Residue replacements in a minibinder against a Legionella DUF6869 protein

The target was the DUF6869 domain-containing protein from Legionella.

Target sequence: MTWKPPDYMLTIYCPFHKILSMPNEYISLAEAYLEAFRRQQYDDSLAVRIDKLIAEPIAGVSLIEALLAQATNLAELAYIAAGPLEDFFIKNYEVLEEPFDKLLRTNSKMRQALTGVWISQNTKARIVLDKLLDKYHLNYGSL

Starting binder: DRAEERRELIAELRELLPDDDRVGSHFEHLDPEVVDRFLDEKLDAILEAIESGGRHAIRDLFRQARVEYAAAR

Structure prediction before any mutation:
């Protein structure tokens, strides 16, 4: 199932090295997304691209990491938390994989942004969120 | 009155986003005064998004409100 790079790496299988250039493509997309927020210029095409990537449990983590790296203040973290991070969590909470856990362990902006994710009580997604918040001693809604 | 107008607009938003719990969770976390202010300030944008069926645009309005909420704390 999983194949290891003899030749180049880690990706989902990718025909002929059509590896999405994950860091560069995501860095550019993250930059554009936050710049649209900074200028208050909503861009529907960016929103569609973001929504597609955050639906994937692995690629979505890379996009979230790129967004967090671009964030420079609380407002931008709140924007990421309320949008891509929350959407990712709602879609993927049942299948969270190692890249998500690693990002949460190693990135303080990730932990901070997670406290800005709002999910209704008494849902399965909220139960998972609360366990993660407890694991890292974080308070729901504190962002 | 204002509370009635708020409830009616929220009901319309729930119909536009029927499978998106965000409308419910968003308004559960905010004081009624903050909700009224959001709806008053964003009314034209909400109505435009409703006419165009722009679900992503409506979601962005909620994201902006969450940013404003965080800044006010």
């Amino acid at each position: 199932m999983t194949w290891k790079p003899p030749d180049y790496m880690l990706t989902i299988y990718c025909p002929f090295h059509k590896i999405l250039s994950m860091p560069n493509e995501y860095i550019s997309l993250a930059e554009a997304y936050l710049e649209a927020f900074r200028r208050q210029q909503y861009d529907d095409s960016l929103a569609v691209r973001i929504d597609k990537l955050i639906a994937e449990p692995i690629a979505g983590v890379s996009l979230i990491e790129a967004l967090l790296a671009q964030a420079t203040n609380l407002a931008e973290l709140a924007y990421i938390a309320a949008g891509p991070l929350e959407d990712f969590f709602i879609k993927n909470y049942e299948v969270l994989e190692e890249p998500f856990d690693k990002l949460l362990r190693t990135n303080s902006k990730m932990r901070q942004a997670l406290t800005g994710v709002w999910i209704s009580q008494n849902t399965k997604a909220r139960i998972v969120l609360d366990k993660l918040l407890d694991k890292y001693h974080l308070n729901y809604g504190s962002l | 009155d204002r509370a009635e107008e708020r409830r009616e607009l929220i009901a319309e938003l729930r119909e536009l986003l029927p499978d998106d719990d965000r409308v419910g969770s968003h308004f559960e976390h905010l004081d009624p005064e903050v909700v009224d202010r959001f709806l008053d300030e964003k009314l034209d944008a909400i109505l435009e998004a409703i006419e165009s069926g722009g679900r992503h645009a409506i979601r962005d309005l909620f994201r902006q409100a969450r940013v404003e909420y965080a800044a006010a704390r």

All structures and effects on binding described here came from computation, and none was measured.

1. R63Q, in binder helix 4, had a positive predicted effect relative to the starting design. Glutamine kept the arginine's hydrogen bond to target Y33 and its packing against Y79, A82 and G83, and added a hydrogen bond to the Y79 backbone. Binder R22 also gained a hydrogen bond to the target A82 backbone, and binder R59 a salt bridge to target D51. The shorter, neutral amide probably fitted this site more closely. This variant became the reference.

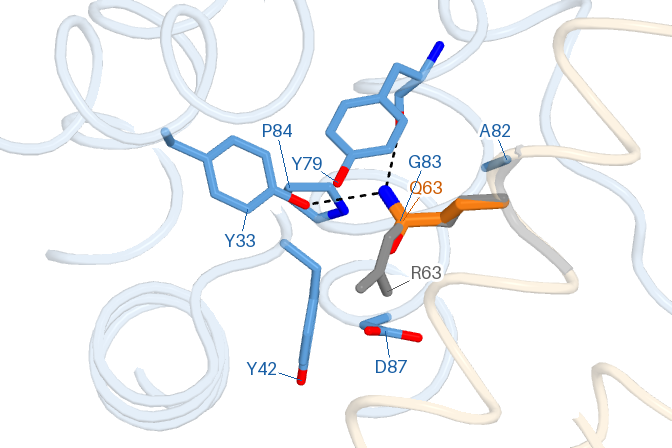
R63Q near target Y33, Y79, A82 and G83, with the old side chain in gray, the new one in orange and target residues in blue. Dashes in these pictures mark polar contacts in a single prediction; the text follows the consensus of the predictions, so the two can differ.

2. For H56A, earlier in helix 4, the predicted effect was positive. Histidine had rested against target A47, V48 and D51, whereas alanine touched only A47. Meanwhile, binder R59 gained a hydrogen bond to the target A47 backbone, contact with G83 and a salt bridge to D87. Removing the ring may have given that arginine room to settle. The replacement joined R63Q in the reference.

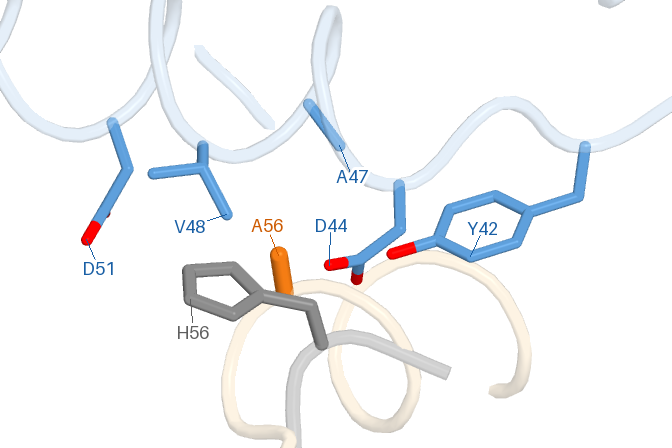
H56A beside target Y42, A47, V48 and D51.

3. D60Y, also in helix 4, gave a strongly negative predicted effect. Aspartate had lain against target Y42 and hydrogen-bonded to Y79; tyrosine touched both residues but lacked the bond. Over in helix 2, binder D21 and S25 lost hydrogen bonds to target S120 and W118, respectively, suggesting that the bulky ring disturbed how the whole binder sat.

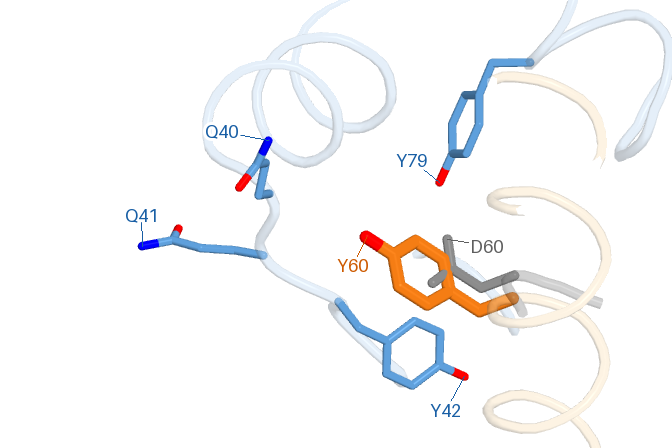
D60Y with target Q40, Q41, Y42 and Y79.

4. With H26F in helix 2, the predicted effect was roughly neutral. Histidine had packed against target W118, which phenylalanine only grazed. Binder Q64 and A70 picked up contacts with target Y79 and W118, but binder S25 lost its packing against W118 and I119, and binder D20 came near the like-charged target D87. The gains and losses may have cancelled, and the reference kept H26.

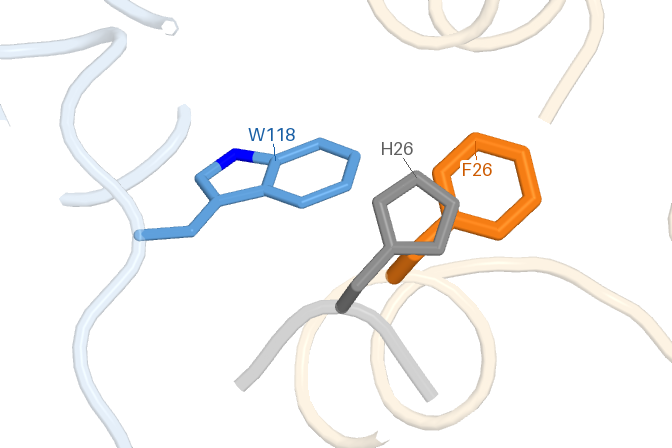
H26F next to target W118.

5. H29N in helix 2 and R66K in helix 4 together produced a positive predicted effect. Asparagine preserved the contacts with target W118 and Y140, including the hydrogen bond to Y140. Lysine still lay against target A82 and W118 and bonded to the G116 backbone; it added packing on G116 but lacked arginine's salt bridge to E86. Elsewhere, binder H26 gained a hydrogen bond to target E86, binder R22 bonded to the target G83 backbone, and binder S25 packed against target S120, while binder A56 left target A47. Better seating of helix 2 could explain the gain, though neither replacement can be credited alone. Both entered the reference.

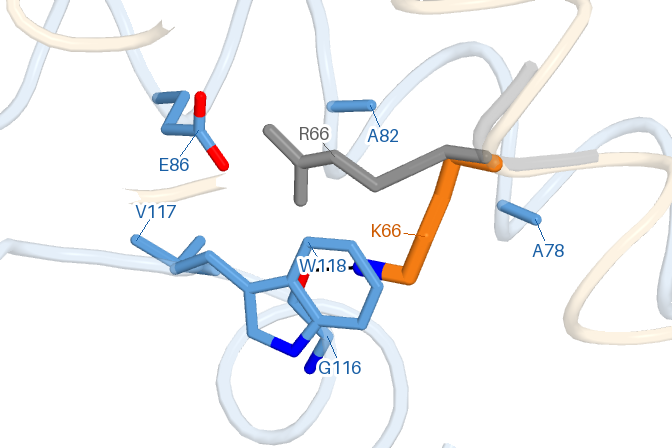
R66K among target A82, E86, G116 and W118.

6. A56H restored the original histidine, and the predicted effect was strongly negative. The ring again touched target A47, V48 and D51, but binder R59 lost its packing against target G83, as did binder H26 against target E86. Together with variant 2, this suggested that a small residue at position 56 lets its neighbors make more useful contacts.

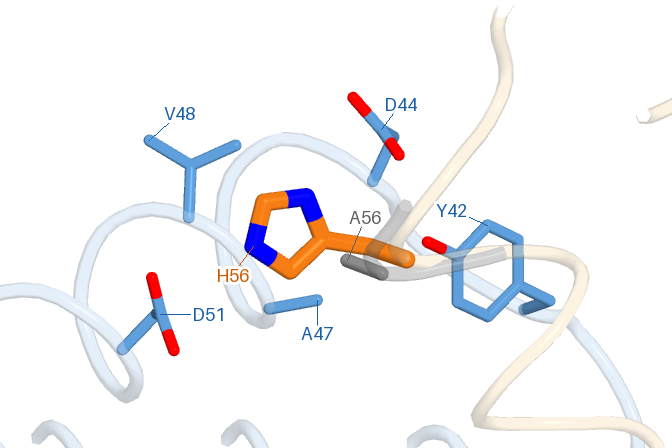
A56H beside target Y42, A47, V48 and D51.

7. D60Y, tried on the updated reference, had a large negative predicted effect. Aspartate had still been contacting target Y42 and bonding to Y79. With tyrosine, the binder could not be placed reliably, so there were no new contacts to interpret.

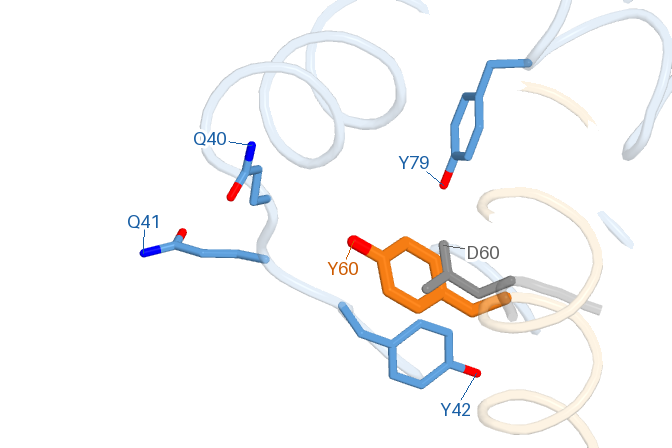
D60Y in the vicinity of target Y42 and Y79.

8. The predicted effect of D60E was essentially neutral. Glutamate retained the contact with target Y42 and the hydrogen bond to Y79, and also packed against Y79. Set beside the tyrosine variants, this suggested that the site suited a carboxylate able to accept a bond from Y79, with some tolerance for length. D60 stayed in the reference.

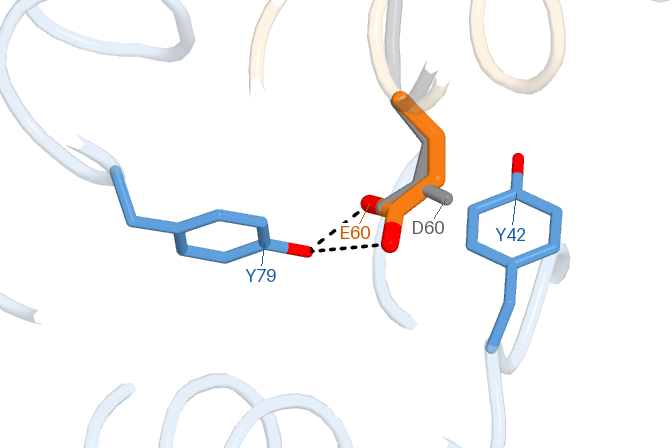
D60E alongside target Y42 and Y79.

9. Pairing L30M, in the loop after helix 2, with D60Y led to a strongly negative predicted effect. Methionine touched target W118 as leucine had, while tyrosine again lacked the hydrogen bond to target Y79. Binder R22 lost its links to target G83 and E86, and binder D21 left target I90. Given its behavior alone, D60Y was the likelier cause, and the effect of L30M remained unresolved.

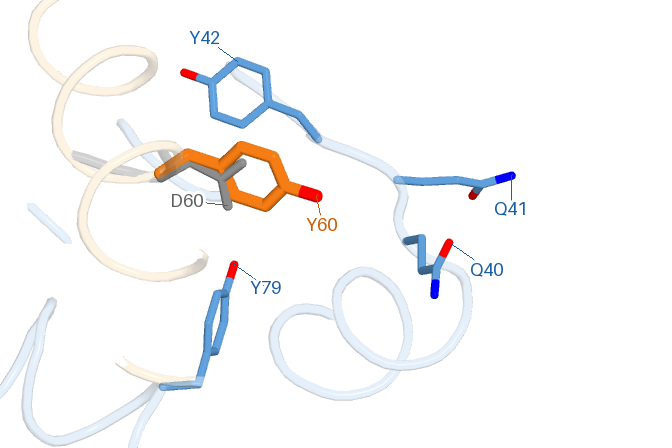
D60Y from the paired replacement, with target Q40, Q41, Y42 and Y79.

10. S25D in helix 2 was strongly negative in its predicted effect. Serine had fitted against the target loop at W118, I119 and S120, hydrogen-bonding to the W118 backbone and, through its own backbone, to S120. No dependable model of the complex emerged with aspartate. A larger, charged group that cannot donate a hydrogen bond was probably a poor substitute for a hydroxyl so close to the loop.

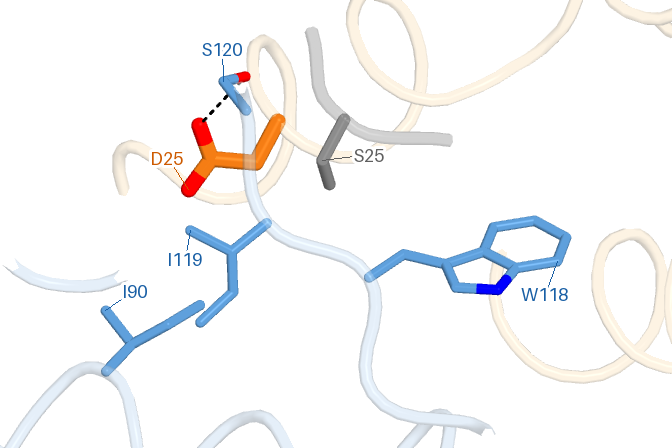
S25D near target I90, W118, I119 and S120.

11. For F27I, also in helix 2, a large negative effect was predicted. Neither side chain made lasting contact with the target, so direct contacts did not explain the result. However, binder D21, R22 and S25 lost interactions with target I90, G83 and S120, respectively. Phenylalanine may have supported helix 2 from within the binder in a way that the smaller, beta-branched isoleucine could not.

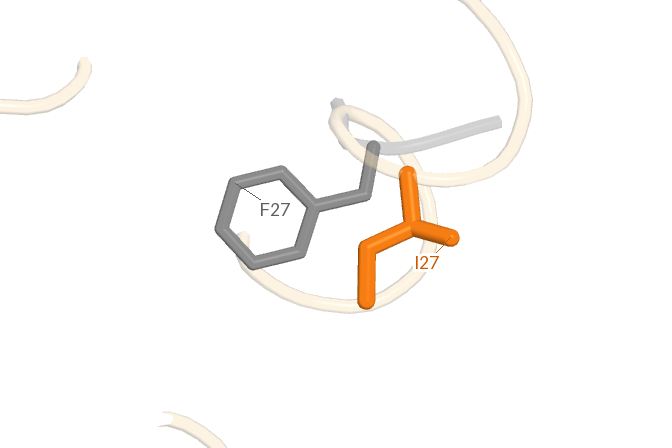
F27I, with no target residue near enough to be shown.

12. A71L, near the end of helix 4, had a strongly negative predicted effect. Alanine had made no consistent target contact, whereas leucine reached target L74 and A75, and binder K66 gained a salt bridge to target E86. Yet binder R22 and S25 lost hydrogen bonds to the target backbone at G83 and W118, and binder D21 left target I90. The extra bulk may have levered helix 2 out of place.

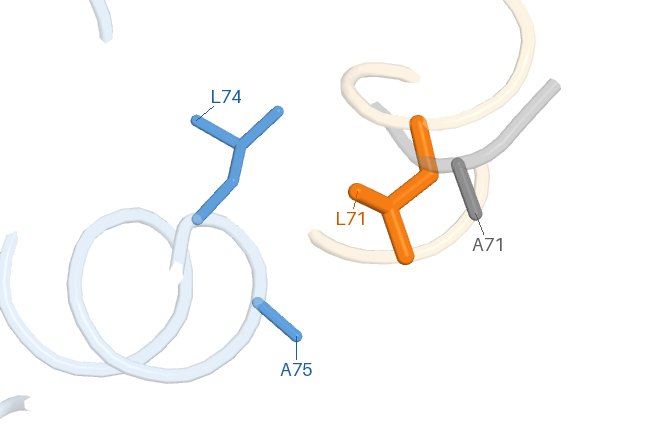
A71L facing target L74 and A75.

13. When N29Q in helix 2 was combined with R59L in helix 4, the predicted effect was sharply negative. Asparagine had contacted target W118 and Y140. Arginine had formed salt bridges with target D51 and D87, bonded to the A47 backbone and touched G83. The variant had no reliable docked arrangement. Leucine's inability to pair with those acids was a plausible cause, but the longer amide at position 29 could also have contributed.

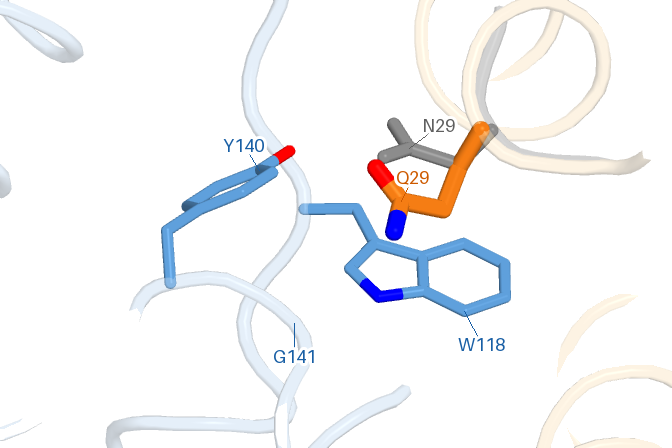
N29Q with target W118, Y140 and G141.

14. H26R in helix 2 plus A70Y in helix 4 gave a large negative predicted effect. Histidine had contacted target E86 and W118; arginine instead engaged E86, D87 and the A82 backbone, all partners of binder R22. Tyrosine exchanged alanine's contact with target L74 for G116, W118 and L143, including a hydrogen bond to W118. The binder shifted, and its R22 lost the bonds to the target A82 and G83 backbone. Competition between the arginines, crowding by the tyrosine, or both may have been responsible.

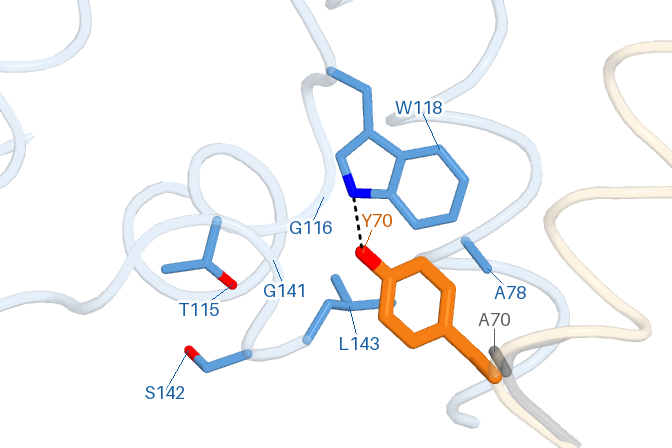
A70Y near target G116, W118 and L143.

15. The predicted effect of Q63I in helix 4 was strongly negative. Glutamine had hydrogen-bonded to target Y33 and the Y79 backbone while lying against A82 and G83. With isoleucine, the binder's placement became uncertain. Both arginine and glutamine had offered Y33 a polar partner, so the site probably needed hydrogen bonding that a branched hydrocarbon could not supply.

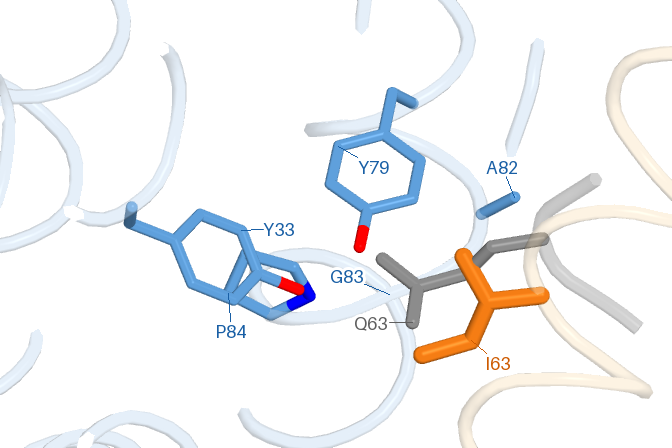
Q63I among target Y33, Y79, A82, G83 and P84.

16. R22K in helix 2 produced a strongly negative predicted effect. Lysine preserved the salt bridges to target E86 and D87 and the bond to the A82 backbone, but missed the G83 backbone, and binder D21 lost contact with target I90. Charge alone was apparently insufficient: arginine's broad guanidinium group can spread hydrogen bonds farther than lysine's amine.

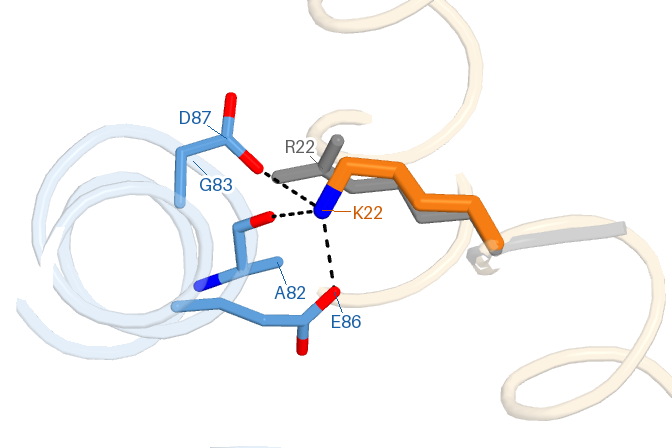
R22K with target A82, G83, E86 and D87.

17. R22H and N29W, both in helix 2, were jointly predicted to have a large negative effect. No trustworthy complex was obtained. Histidine is shorter than arginine and mostly uncharged, so it was unlikely to maintain the salt bridges to target E86 and D87. Tryptophan may also have crowded target W118 and Y140, where asparagine had fitted. The two contributions could not be separated.

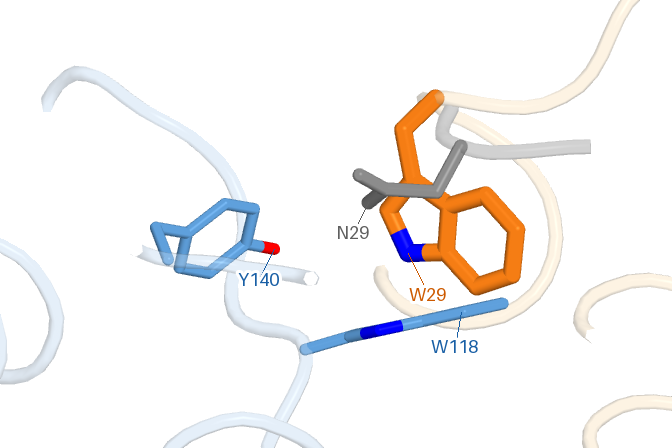
N29W beside target W118 and Y140.

18. With R73E at the binder's C-terminus, the predicted effect was strongly negative. Arginine had hydrogen-bonded to the target backbone at G141 and L143, and the glutamate variant could not be positioned with confidence. A carboxylate cannot donate bonds to backbone carbonyls, so the charge reversal probably released an anchor at this edge of the interface.

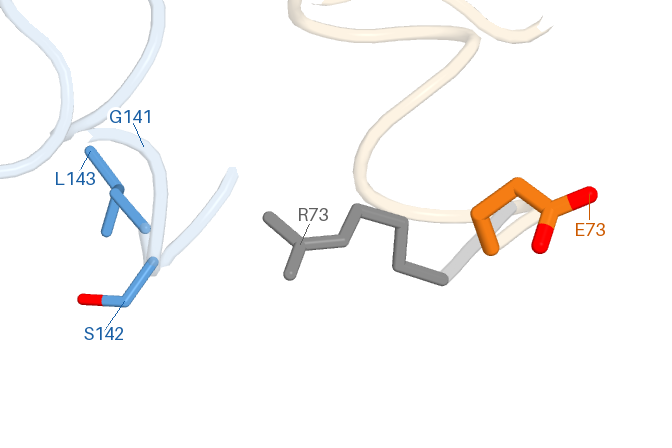
R73E near target G141, S142 and L143.

19. K66H in helix 4 had a large negative predicted effect. Histidine reproduced lysine's packing against target A82, G116 and W118 and its bond to the G116 backbone, so the local contacts offered no explanation. Binder E28 gained a bond to the target Q121 backbone, but binder D21, S25 and H26 lost interactions with target I90, S120 and E86. The rigid ring may have altered the seating of helix 2.

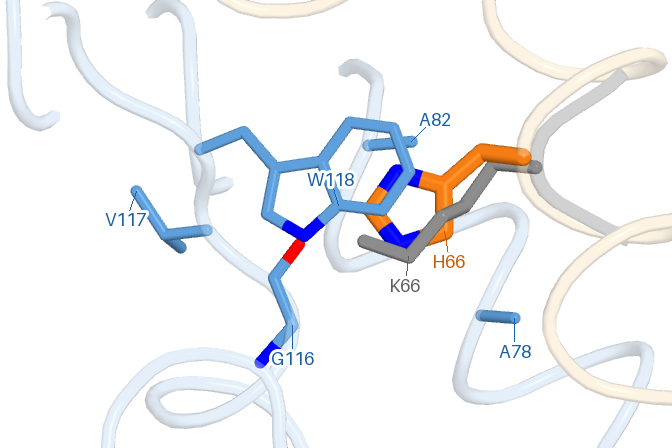
K66H among target A78, A82, G116 and W118.

The best design overall was variant 5, carrying H29N, H56A, R63Q and R66K. Their combined predicted effect relative to the start was strongly positive, and the interface was modelled with confidence.

Final binder: DRAEERRELIAELRELLPDDDRVGSHFENLDPEVVDRFLDEKLDAILEAIESGGRAAIRDLFQQAKVEYAAAR

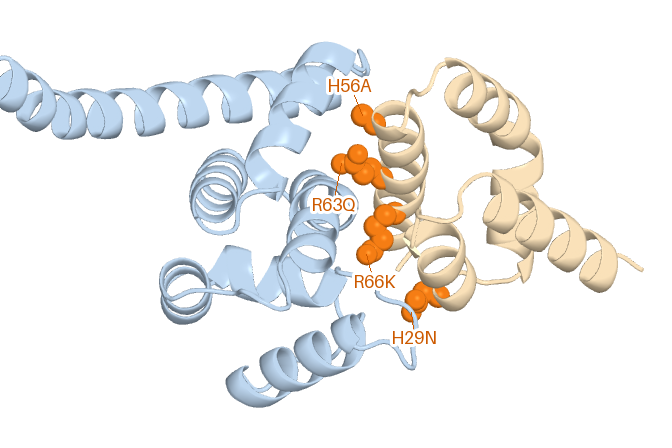
The final complex, with the target in pale blue, the binder in pale orange and the side chains changed by H29N, H56A, R63Q and R66K as orange spheres.

The predictions favored a binder that held two helices against this target with closely fitted polar side chains. On binder helix 2, that meant arginine at 22 for target E86, D87 and the nearby backbone, a small hydroxyl at 25 for the target W118 to S120 loop, and a modest polar residue at 29 for target Y140. Binder F27 appeared to provide indirect support.

On helix 4, the favored pattern was alanine at 56, a carboxylate at 60 for target Y79, and glutamine at 63 for target Y33 and the Y79 backbone. The best design also placed R59 between target D51 and D87, a flexible K66 along target G116 and W118, and the untested V67 against target F37, A75, A78 and Y79. Beyond the helix, arginine at 73 was preferred for the target's C-terminal backbone.

The predictions disfavored bulky residues at binder positions 56, 60 and 71, acids at 25 and 73, isoleucine at 27 and 63, lysine at 22 and histidine at 66. Extra packing was generally a poor trade when it cost helix 2 its modelled contacts with the target.